# Fitting an antibody to an archaeal PRC-barrel protein

How can an antibody grip a surface where oily side chains lie beside polar and charged ones, many of them on loops? It has to cover the oily parts closely while finding partners for any polar groups it takes away from water. That is the problem posed by this site on a PRC-barrel domain-containing protein from Archaea. All structures and outcomes here come from a structure prediction model, and real binding may differ.

Target sequence: MVKRLTNLTGIEIYTEDGCRVGELEDIVIDPENGKILGILIPKPSKKFLKRTNLDTESKIMLPYAAIKSIGDIVLVKNVVLGVKS

Starting antibody Fv: VH: QVQLQQSGPDVVRPGVSVKISCKGSGYTFTHYFMHWVKQSHAKSLEWIGVINPKDGETKYNQKFKGKAAITVDKSSSTAYLELARLTSEDSAIYYCASQRSLEPMYYWGQGTSVTVSS VL: DIVLTQSPATLSVTPGDSVSLSCRASQTEQNFLHWYQQKSHESPRLLIKYALMRASGIPSRFSGSGSGTDFTLSINSVETEDFGMYFCQQYDYESTTFGAGTKLELK

This is the structural model for those sequences.
């Protein structure tokens, strides 16, 4: 199904084990080939930032490879290195 | 300026242990994961394992379980790799590499040569 | 275990040539794929992250492409400083692995 970017903005992002990551702000693409590089999260949850040692970050990008599914929520793999299950 | 400074080369006999150090500076040590990577004579790179300096939790390549032990001293911003029961197959250059979560290994130490000779 | 197969093992070129280095993954599942350069007597240096993105400070003559199982590092107009080893790397949630490398050398 084709989705507009505006329909994806604000979708909640969770890890497979249920840790809230934040809300999708934008999708980053490579303009030369149109491939999705990742998703931008403007205010990641404090729990996620502590688990990943990103406590000082105010905005993060999840690489596209981390995404498991996009639906009513975005589900990301627990496989981000350094994230505890 | 970020720097990972490793201990100097070791020449050792088979059967003993060595402990290699990697001191990080120019960044907040506990915010980056620390990896160890072996480079053998064939120039191939093998991942040994990783430690989270914040809590000391580790993950190892299965090949190196029982061979390698990774630790940290947060107060000195130093990670350590201990290699046990050395054989000639352990002769290699060992690198530490610092990784911010969601990023690849961006900062690398200069390497520590370990030579196991009889 | 994901195996990364790099080809060719050695690539002999003259400065100014454009080259492509191949990395093939044994599985099609999404993994983070990165490229590193290692010059003689130096530690590895990150070149390309997530298959496509140049790391900070990397010259524009380096580019990455590919997806799935087939990935390519391209060097447009090789310079003398580019000779050395090139490695691909992938992560999964338990471990990371490197390819055996491609040696780029003067013809």
């Amino acid at each position: 199904m084709v989705k507009r970017l505006t329909n994806l903005t604000g979708i909640e992002i969770y890890t497979e084990d249920g840790c809230r990551v934040g809300e999708l702000e934008d999708i980053v693409i490579d303009p030369e080939n149109g491939k999705i590089l990742g998703i931008l999260i403007p205010k990641p949850s404090k729990k996620f930032l502590k688990r990943t040692n990103l406590d000082t970050e105010s905005k993060i990008m999840l690489p596209y490879a981390a995404i498991k599914s996009i639906g009513d929520i975005v589900l990301v793999k627990n496989v981000v290195l350094g994230v505890k299950s | 300026q970020v720097q990972l400074q490793q201990s100097g080369p070791d020449v050792v006999r088979p059967g003993v242990s060595v402990k290699i150090s990697c001191k990080g500076s120019g960044y907040t040590f506990t915010h980056y994961f620390m990896h160890w990577v072996k480079q053998s004579h064939a120039k191939s790179l093998e991942w040994i394992g990783v430690i989270n300096p914040k809590d000391g939790e580790t993950k190892y390549n299965q090949k190196f379980k029982g061979k390698a032990a990774i630790t940290v001293d947060k107060s000195s911003s130093t990670a350590y790799l201990e290699l046990a029961r050395l054989t000639s197959e352990d002769s290699a250059i060992y690198y530490c590499a610092s990784q911010r979560s969601l990023e690849p290994m961006y900062y690398w130490g200069q390497g520590t040569s370990v030579t196991v000779s009889s | 275990d994901i195996v990364l197969t790099q080809s060719p093992a050695t690539l002999s070129v003259t400065p100014g040539d454009s080259v492509s280095l191949s990395c093939r993954a044994s599985q099609t599942e999404q993994n983070f794929l990165h490229w590193y350069q290692q010059k003689s007597h130096e530690s590895p240096r990150l070149l390309i992250k997530y298959a496509l993105m140049r790391a900070s400070g990397i010259p524009s003559r380096f580019s990455g492409s590919g997806s799935g199982t087939d990935f390519t590092l391209s060097i447009n107009s090789v310079e003398t400083e580019d000779f050395g080893m090139y490695f691909c790397q992938q992560y999964d949630y338990e471990s990371t692995t490197f390819g055996a490398g491609t040696k780029l050398e003067l013809k």

Binder residues are marked HC (heavy chain) or LC (light chain), and unmarked residues belong to the target. Numbering runs sequentially along each chain rather than following an antibody scheme. Each mutant is compared with the baseline, the best design up to that point.

## 1. HC L102I

Is HC L102I predicted to be a help, a hindrance or neither for binding?

A hindrance. In the baseline, this CDR-H3 leucine rests against the target's hydrophobic L54, L62 and V80. The isoleucine mutant cannot be placed on the target with confidence. Isoleucine is just as oily but branches nearer the backbone, so shape probably matters here.

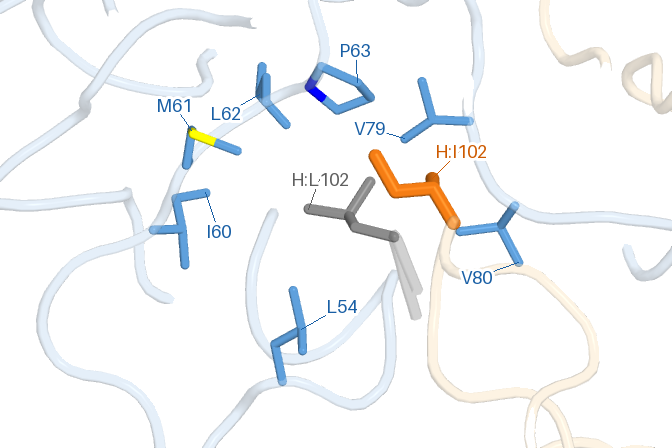
HC L102I near target L54, L62 and V80, with the old side chain gray, the new one orange and target residues blue. Only one of the repeated predictions is pictured each time, with dashes for its possible hydrogen bonds; the text follows the consensus of the predictions, so the two can differ.

## 2. HC R100Q

Would you call HC R100Q a gain, a loss or neutral for predicted binding?

A large loss. The CDR-H3 arginine hydrogen-bonds to the N53 backbone and to T56, lies against L54, and forms a salt bridge with target E57. With glutamine, the model finds no reliable arrangement. Shorter and uncharged, it presumably cannot hold this polar loop in the same way.

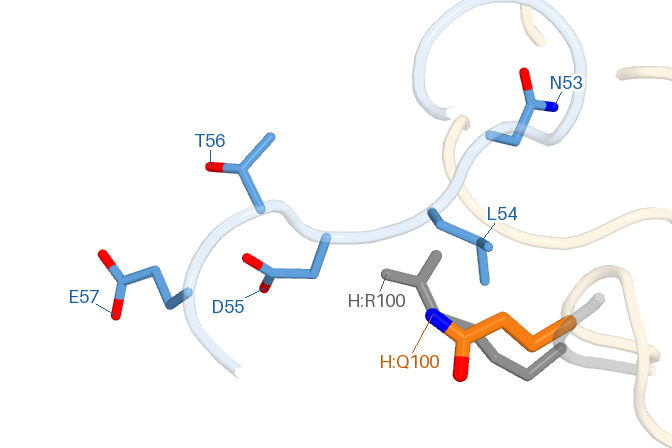
HC R100Q beside the target stretch from N53 to E57.

## 3. LC Y91W

Is LC Y91W likely to strengthen binding in the model?

No, it is probably neutral, and the baseline stays. The CDR-L3 tyrosine touches L81, whereas tryptophan makes no lasting contact. HC V50 meanwhile picks up V83. Either these shifts offset each other or the tyrosine contributes little.

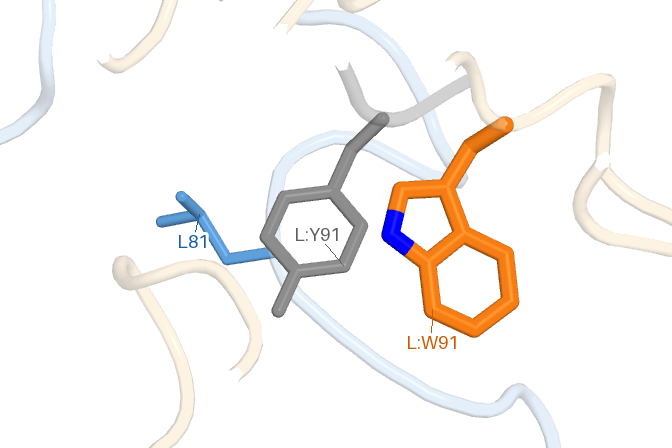
LC Y91W with target L81.

## 4. HC T30S

Is HC T30S predicted to improve on the baseline?

No, the two are roughly equal, so threonine stays. Both residues only graze N53 from CDR-H1, and the methyl group that serine lacks seems to do little. HC F33 gains contact with N53, to no evident benefit.

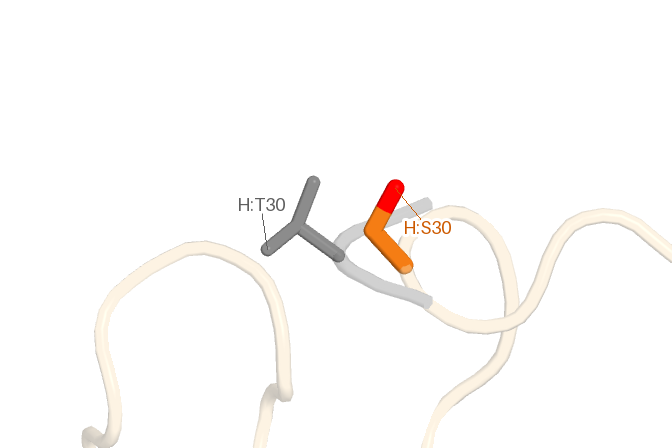
HC T30S, with no target residue close enough to be drawn.

## 5. LC Y50K

Which way does predicted binding move with LC Y50K?

Sharply downward. The CDR-L2 tyrosine lies against P63, on a target strand, and the lysine mutant's placement is uncertain. Aromatic rings pair well with proline, and a flexible, charged chain is probably a poor substitute for that flat face.

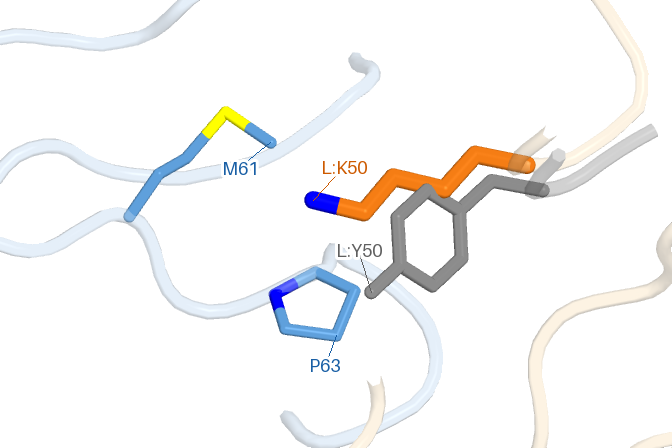
LC Y50K, laid onto the earlier design's pose, near target M61 and P63.

## 6. HC S101A

Does HC S101A help or harm predicted binding?

It helps, and the mutant becomes the baseline. Serine and alanine both sit against T52 and L54 from CDR-H3, so the partners stay the same. Removing the hydroxyl plausibly spares the cost of burying a polar group beside a leucine.

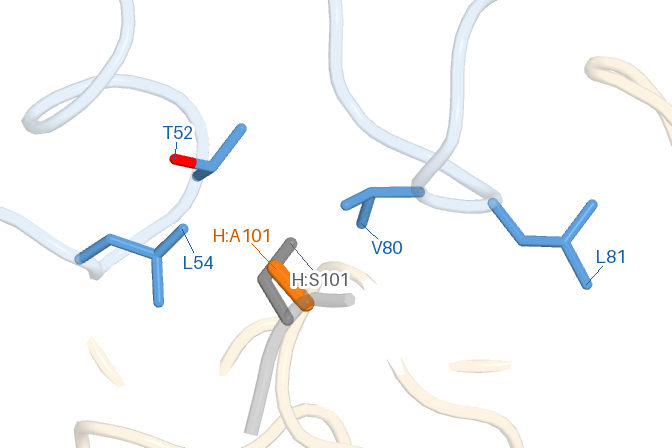
HC S101A among target T52, L54, V80 and L81.

## 7. HC E57Y

What is the model's verdict on HC E57Y: help, hindrance or neither?

A help, and the change is carried forward. In the baseline, the CDR-H2 glutamate only brushes K84. Tyrosine spreads across V83, K84 and S85 at the end of the target chain. Its ring can cover both valine and the hydrocarbon stem of lysine, which seems worth more than an opposite charge nearby.

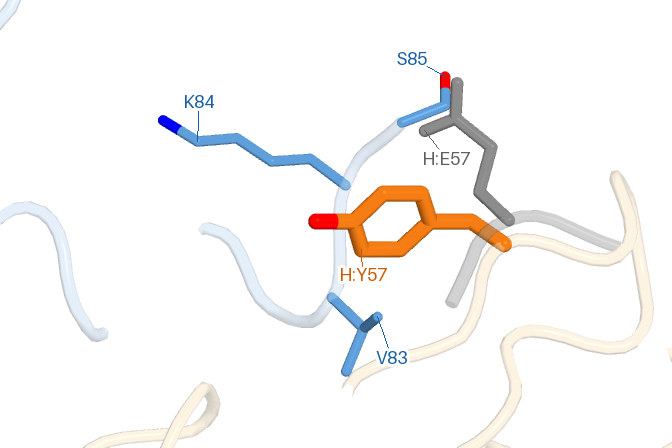
HC E57Y alongside target V83, K84 and S85.

## 8. LC Y50G

Does LC Y50G count as a gain, a loss or neutral in the prediction?

A loss. The ring's contact with P63 disappears, and glycine makes only glancing contact with A65. Since lysine also does poorly here, the likely common cause is that P63 loses its aromatic cover.

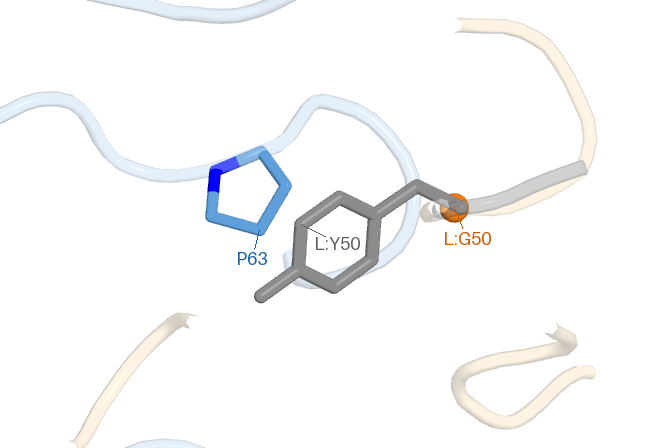
LC Y50G next to target P63.

## 9. HC A101S

Is HC A101S expected to strengthen binding?

No, it is expected to weaken it greatly. Alanine touches T52 and L54. The restored serine keeps L54 and hydrogen-bonds to the T52 backbone, while HC K54 gains a hydrogen bond to N53. New hydrogen bonds need not repay the cost of stripping water from polar groups, though the contacts do not explain so large a drop.

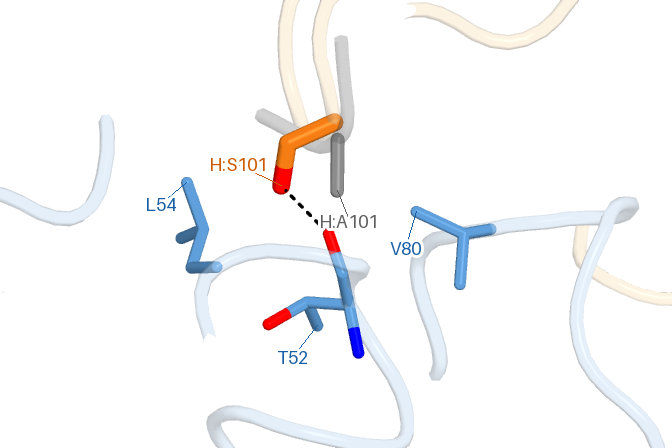
HC A101S near target T52, L54 and V80.

## 10. HC D55L

Does the model see HC D55L as an improvement on the baseline?

No, a step backward. Neither aspartate nor leucine keeps steady contact with the target from this CDR-H2 position. Yet HC Y57 loses V83, and LC M53 loses M61. The effect looks indirect, perhaps because aspartate helps shape its own loop.

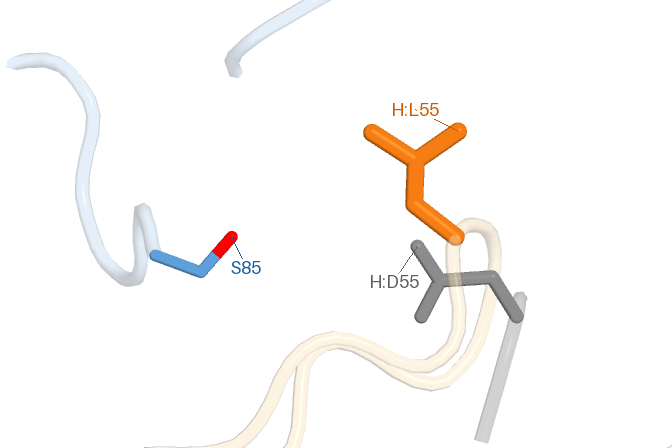
HC D55L with target S85.

## 11. LC F32M

In which direction does LC F32M move predicted binding?

Upward, making this mutant the new baseline. The CDR-L1 phenylalanine touches P63, A65, A66 and V79. Methionine keeps A65 and V79, gives up P63 and A66, and reaches K77. A flexible nonpolar chain may follow this surface between helix and loop better than a rigid ring.

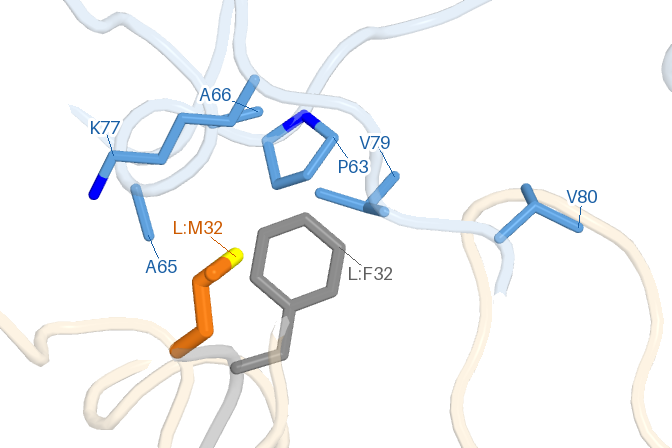
LC F32M among target P63, A65, A66, K77 and V79.

## 12. HC N52S

Put plainly, is HC N52S predicted to help or harm binding?

It harms. Serine, like asparagine, hydrogen-bonds to N53 from CDR-H2, but the antibody shifts on the target. The HC T30 backbone loses its bond to N53, HC F33 leaves V80 and HC W47 leaves L81, while LC Q30 gains K77. The shorter side chain may keep its bond only at the expense of the surrounding fit.

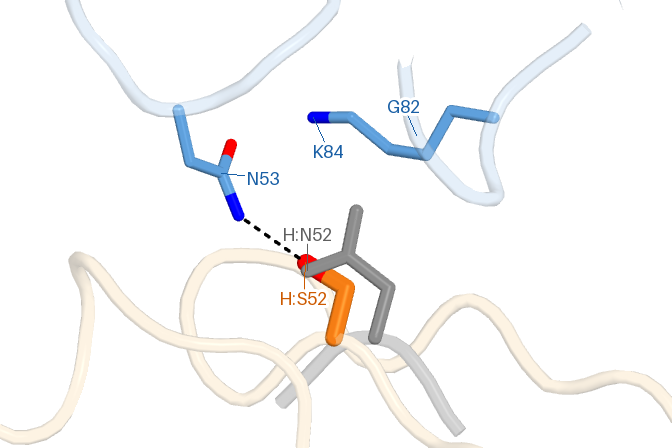
HC N52S near target N53, G82 and K84.

## 13. HC R100Q

On the present baseline, is HC R100Q a predicted help, a hindrance or neither?

A hindrance, though a smaller one than before. Glutamine still touches L54 but loses arginine's hydrogen bonds to the N53 backbone and T56, along with the salt bridge to target E57. HC L102 also slips off L54. Nonpolar contact alone apparently cannot replace arginine's reach and charge.

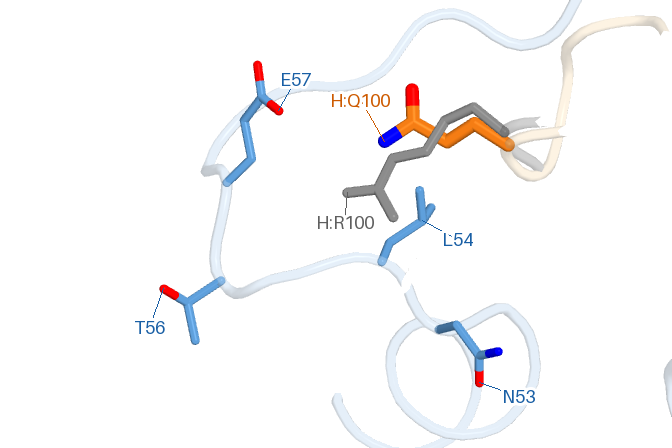
HC R100Q with target N53, L54, T56 and E57.

## 14. HC F33L

Gain, loss or neutral: what is predicted for HC F33L?

A large loss. The CDR-H1 phenylalanine spans T52, V80, G82 and V83, but leucine holds only V83. As the antibody shifts, HC W47 and HC V50 leave L81, and HC N52 loses its bond to N53. New contacts from HC V50, HC K54 and HC L102 do not compensate. The broad ring seems needed to bridge two stretches of the target.

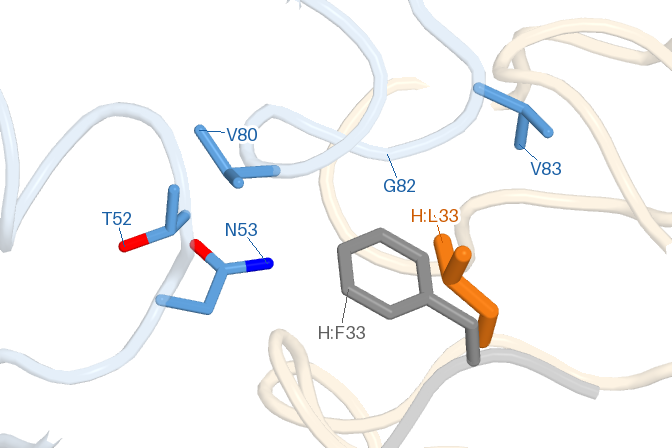
HC F33L among target T52, V80, G82 and V83.

## 15. HC Y57E

Is HC Y57E likely to strengthen modelled binding?

No, it probably weakens it. Tyrosine now covers G82, V83 and K84, whereas glutamate reaches only V83. HC W47 and HC V50 lose L81, and HC R100 loses its bond to T56, although HC L102 gains P63. The reversal supports the idea that this loop prefers a broad ring to a negative charge.

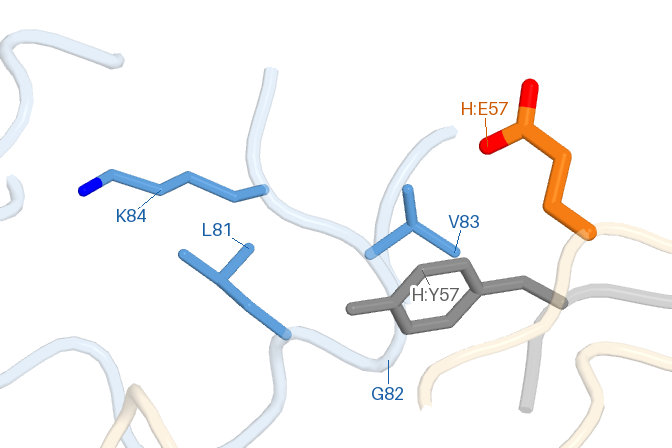
HC Y57E along the target stretch from L81 to K84.

## 16. LC Y91E

Is LC Y91E a predicted improvement on the baseline?

No, it is roughly equal and is not kept. By now the tyrosine has no persistent contact, while glutamate touches V79. The heavy chain gains contacts with V83 and S85 but loses others with V80 and L81. With tryptophan also neutral, this position appears tolerant.

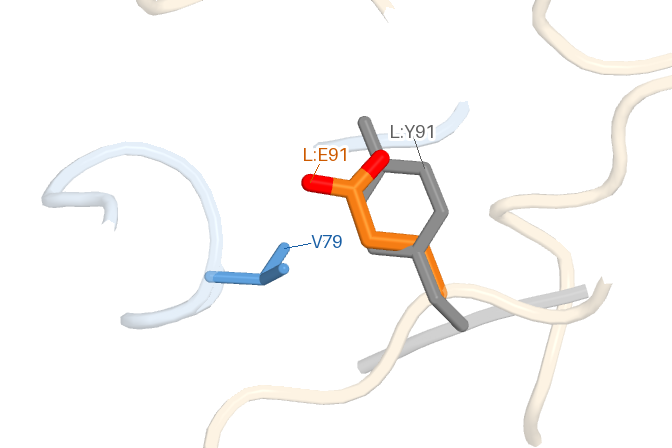
LC Y91E beside target V79.

## What this target wants from a binder

The best design carries HC S101A + HC E57Y + LC F32M and is predicted to bind far better than the starting antibody. Confidence in its modelled interface is moderate.

Final sequence: VH: QVQLQQSGPDVVRPGVSVKISCKGSGYTFTHYFMHWVKQSHAKSLEWIGVINPKDGYTKYNQKFKGKAAITVDKSSSTAYLELARLTSEDSAIYYCASQRALEPMYYWGQGTSVTVSS VL: DIVLTQSPATLSVTPGDSVSLSCRASQTEQNMLHWYQQKSHESPRLLIKYALMRASGIPSRFSGSGSGTDFTLSINSVETEDFGMYFCQQYDYESTTFGAGTKLELK

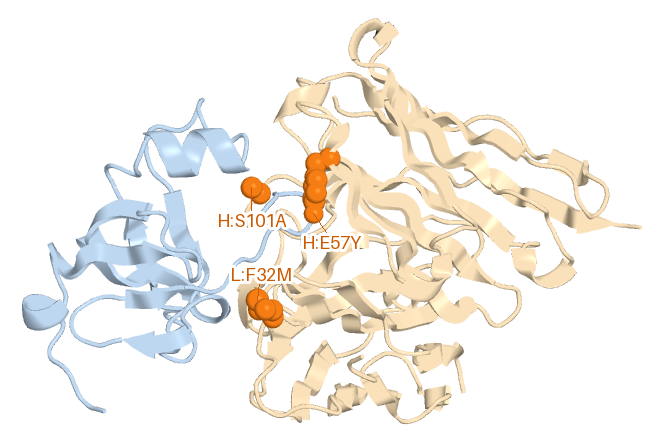
The whole final complex, with the target pale blue, the binder pale orange and side chains that differ from the start as orange spheres.

The predictions favor a well-fitted nonpolar center with specific polar partners beside it. In CDR-H3, that means HC R100 for the target's N53 to E57 loop, a small nonpolar HC A101 against T52 and L54, and HC L102 among L54, I60, L62 and V79. HC N52 supplies a further hydrogen bond to N53.

They favor aromatic rings at HC F33 and HC Y57, which together cover V80 and G82 to K84, and at LC Y50 over P63. Near A65, K77 and V79, the flexible LC M32 does better than a ring. Other contacts go untested, including HC W47, HC V50 and LC T96 around L81, and the salt bridge from LC R54 to E32.

The model argues against a hydroxyl at HC 101, isoleucine at HC 102, shorter side chains at HC 52 or HC 100, and removing any of the favored rings. It also disfavors leucine at HC 55, even though that position makes no steady contact. The changes tried at HC 30 and LC 91 make little difference.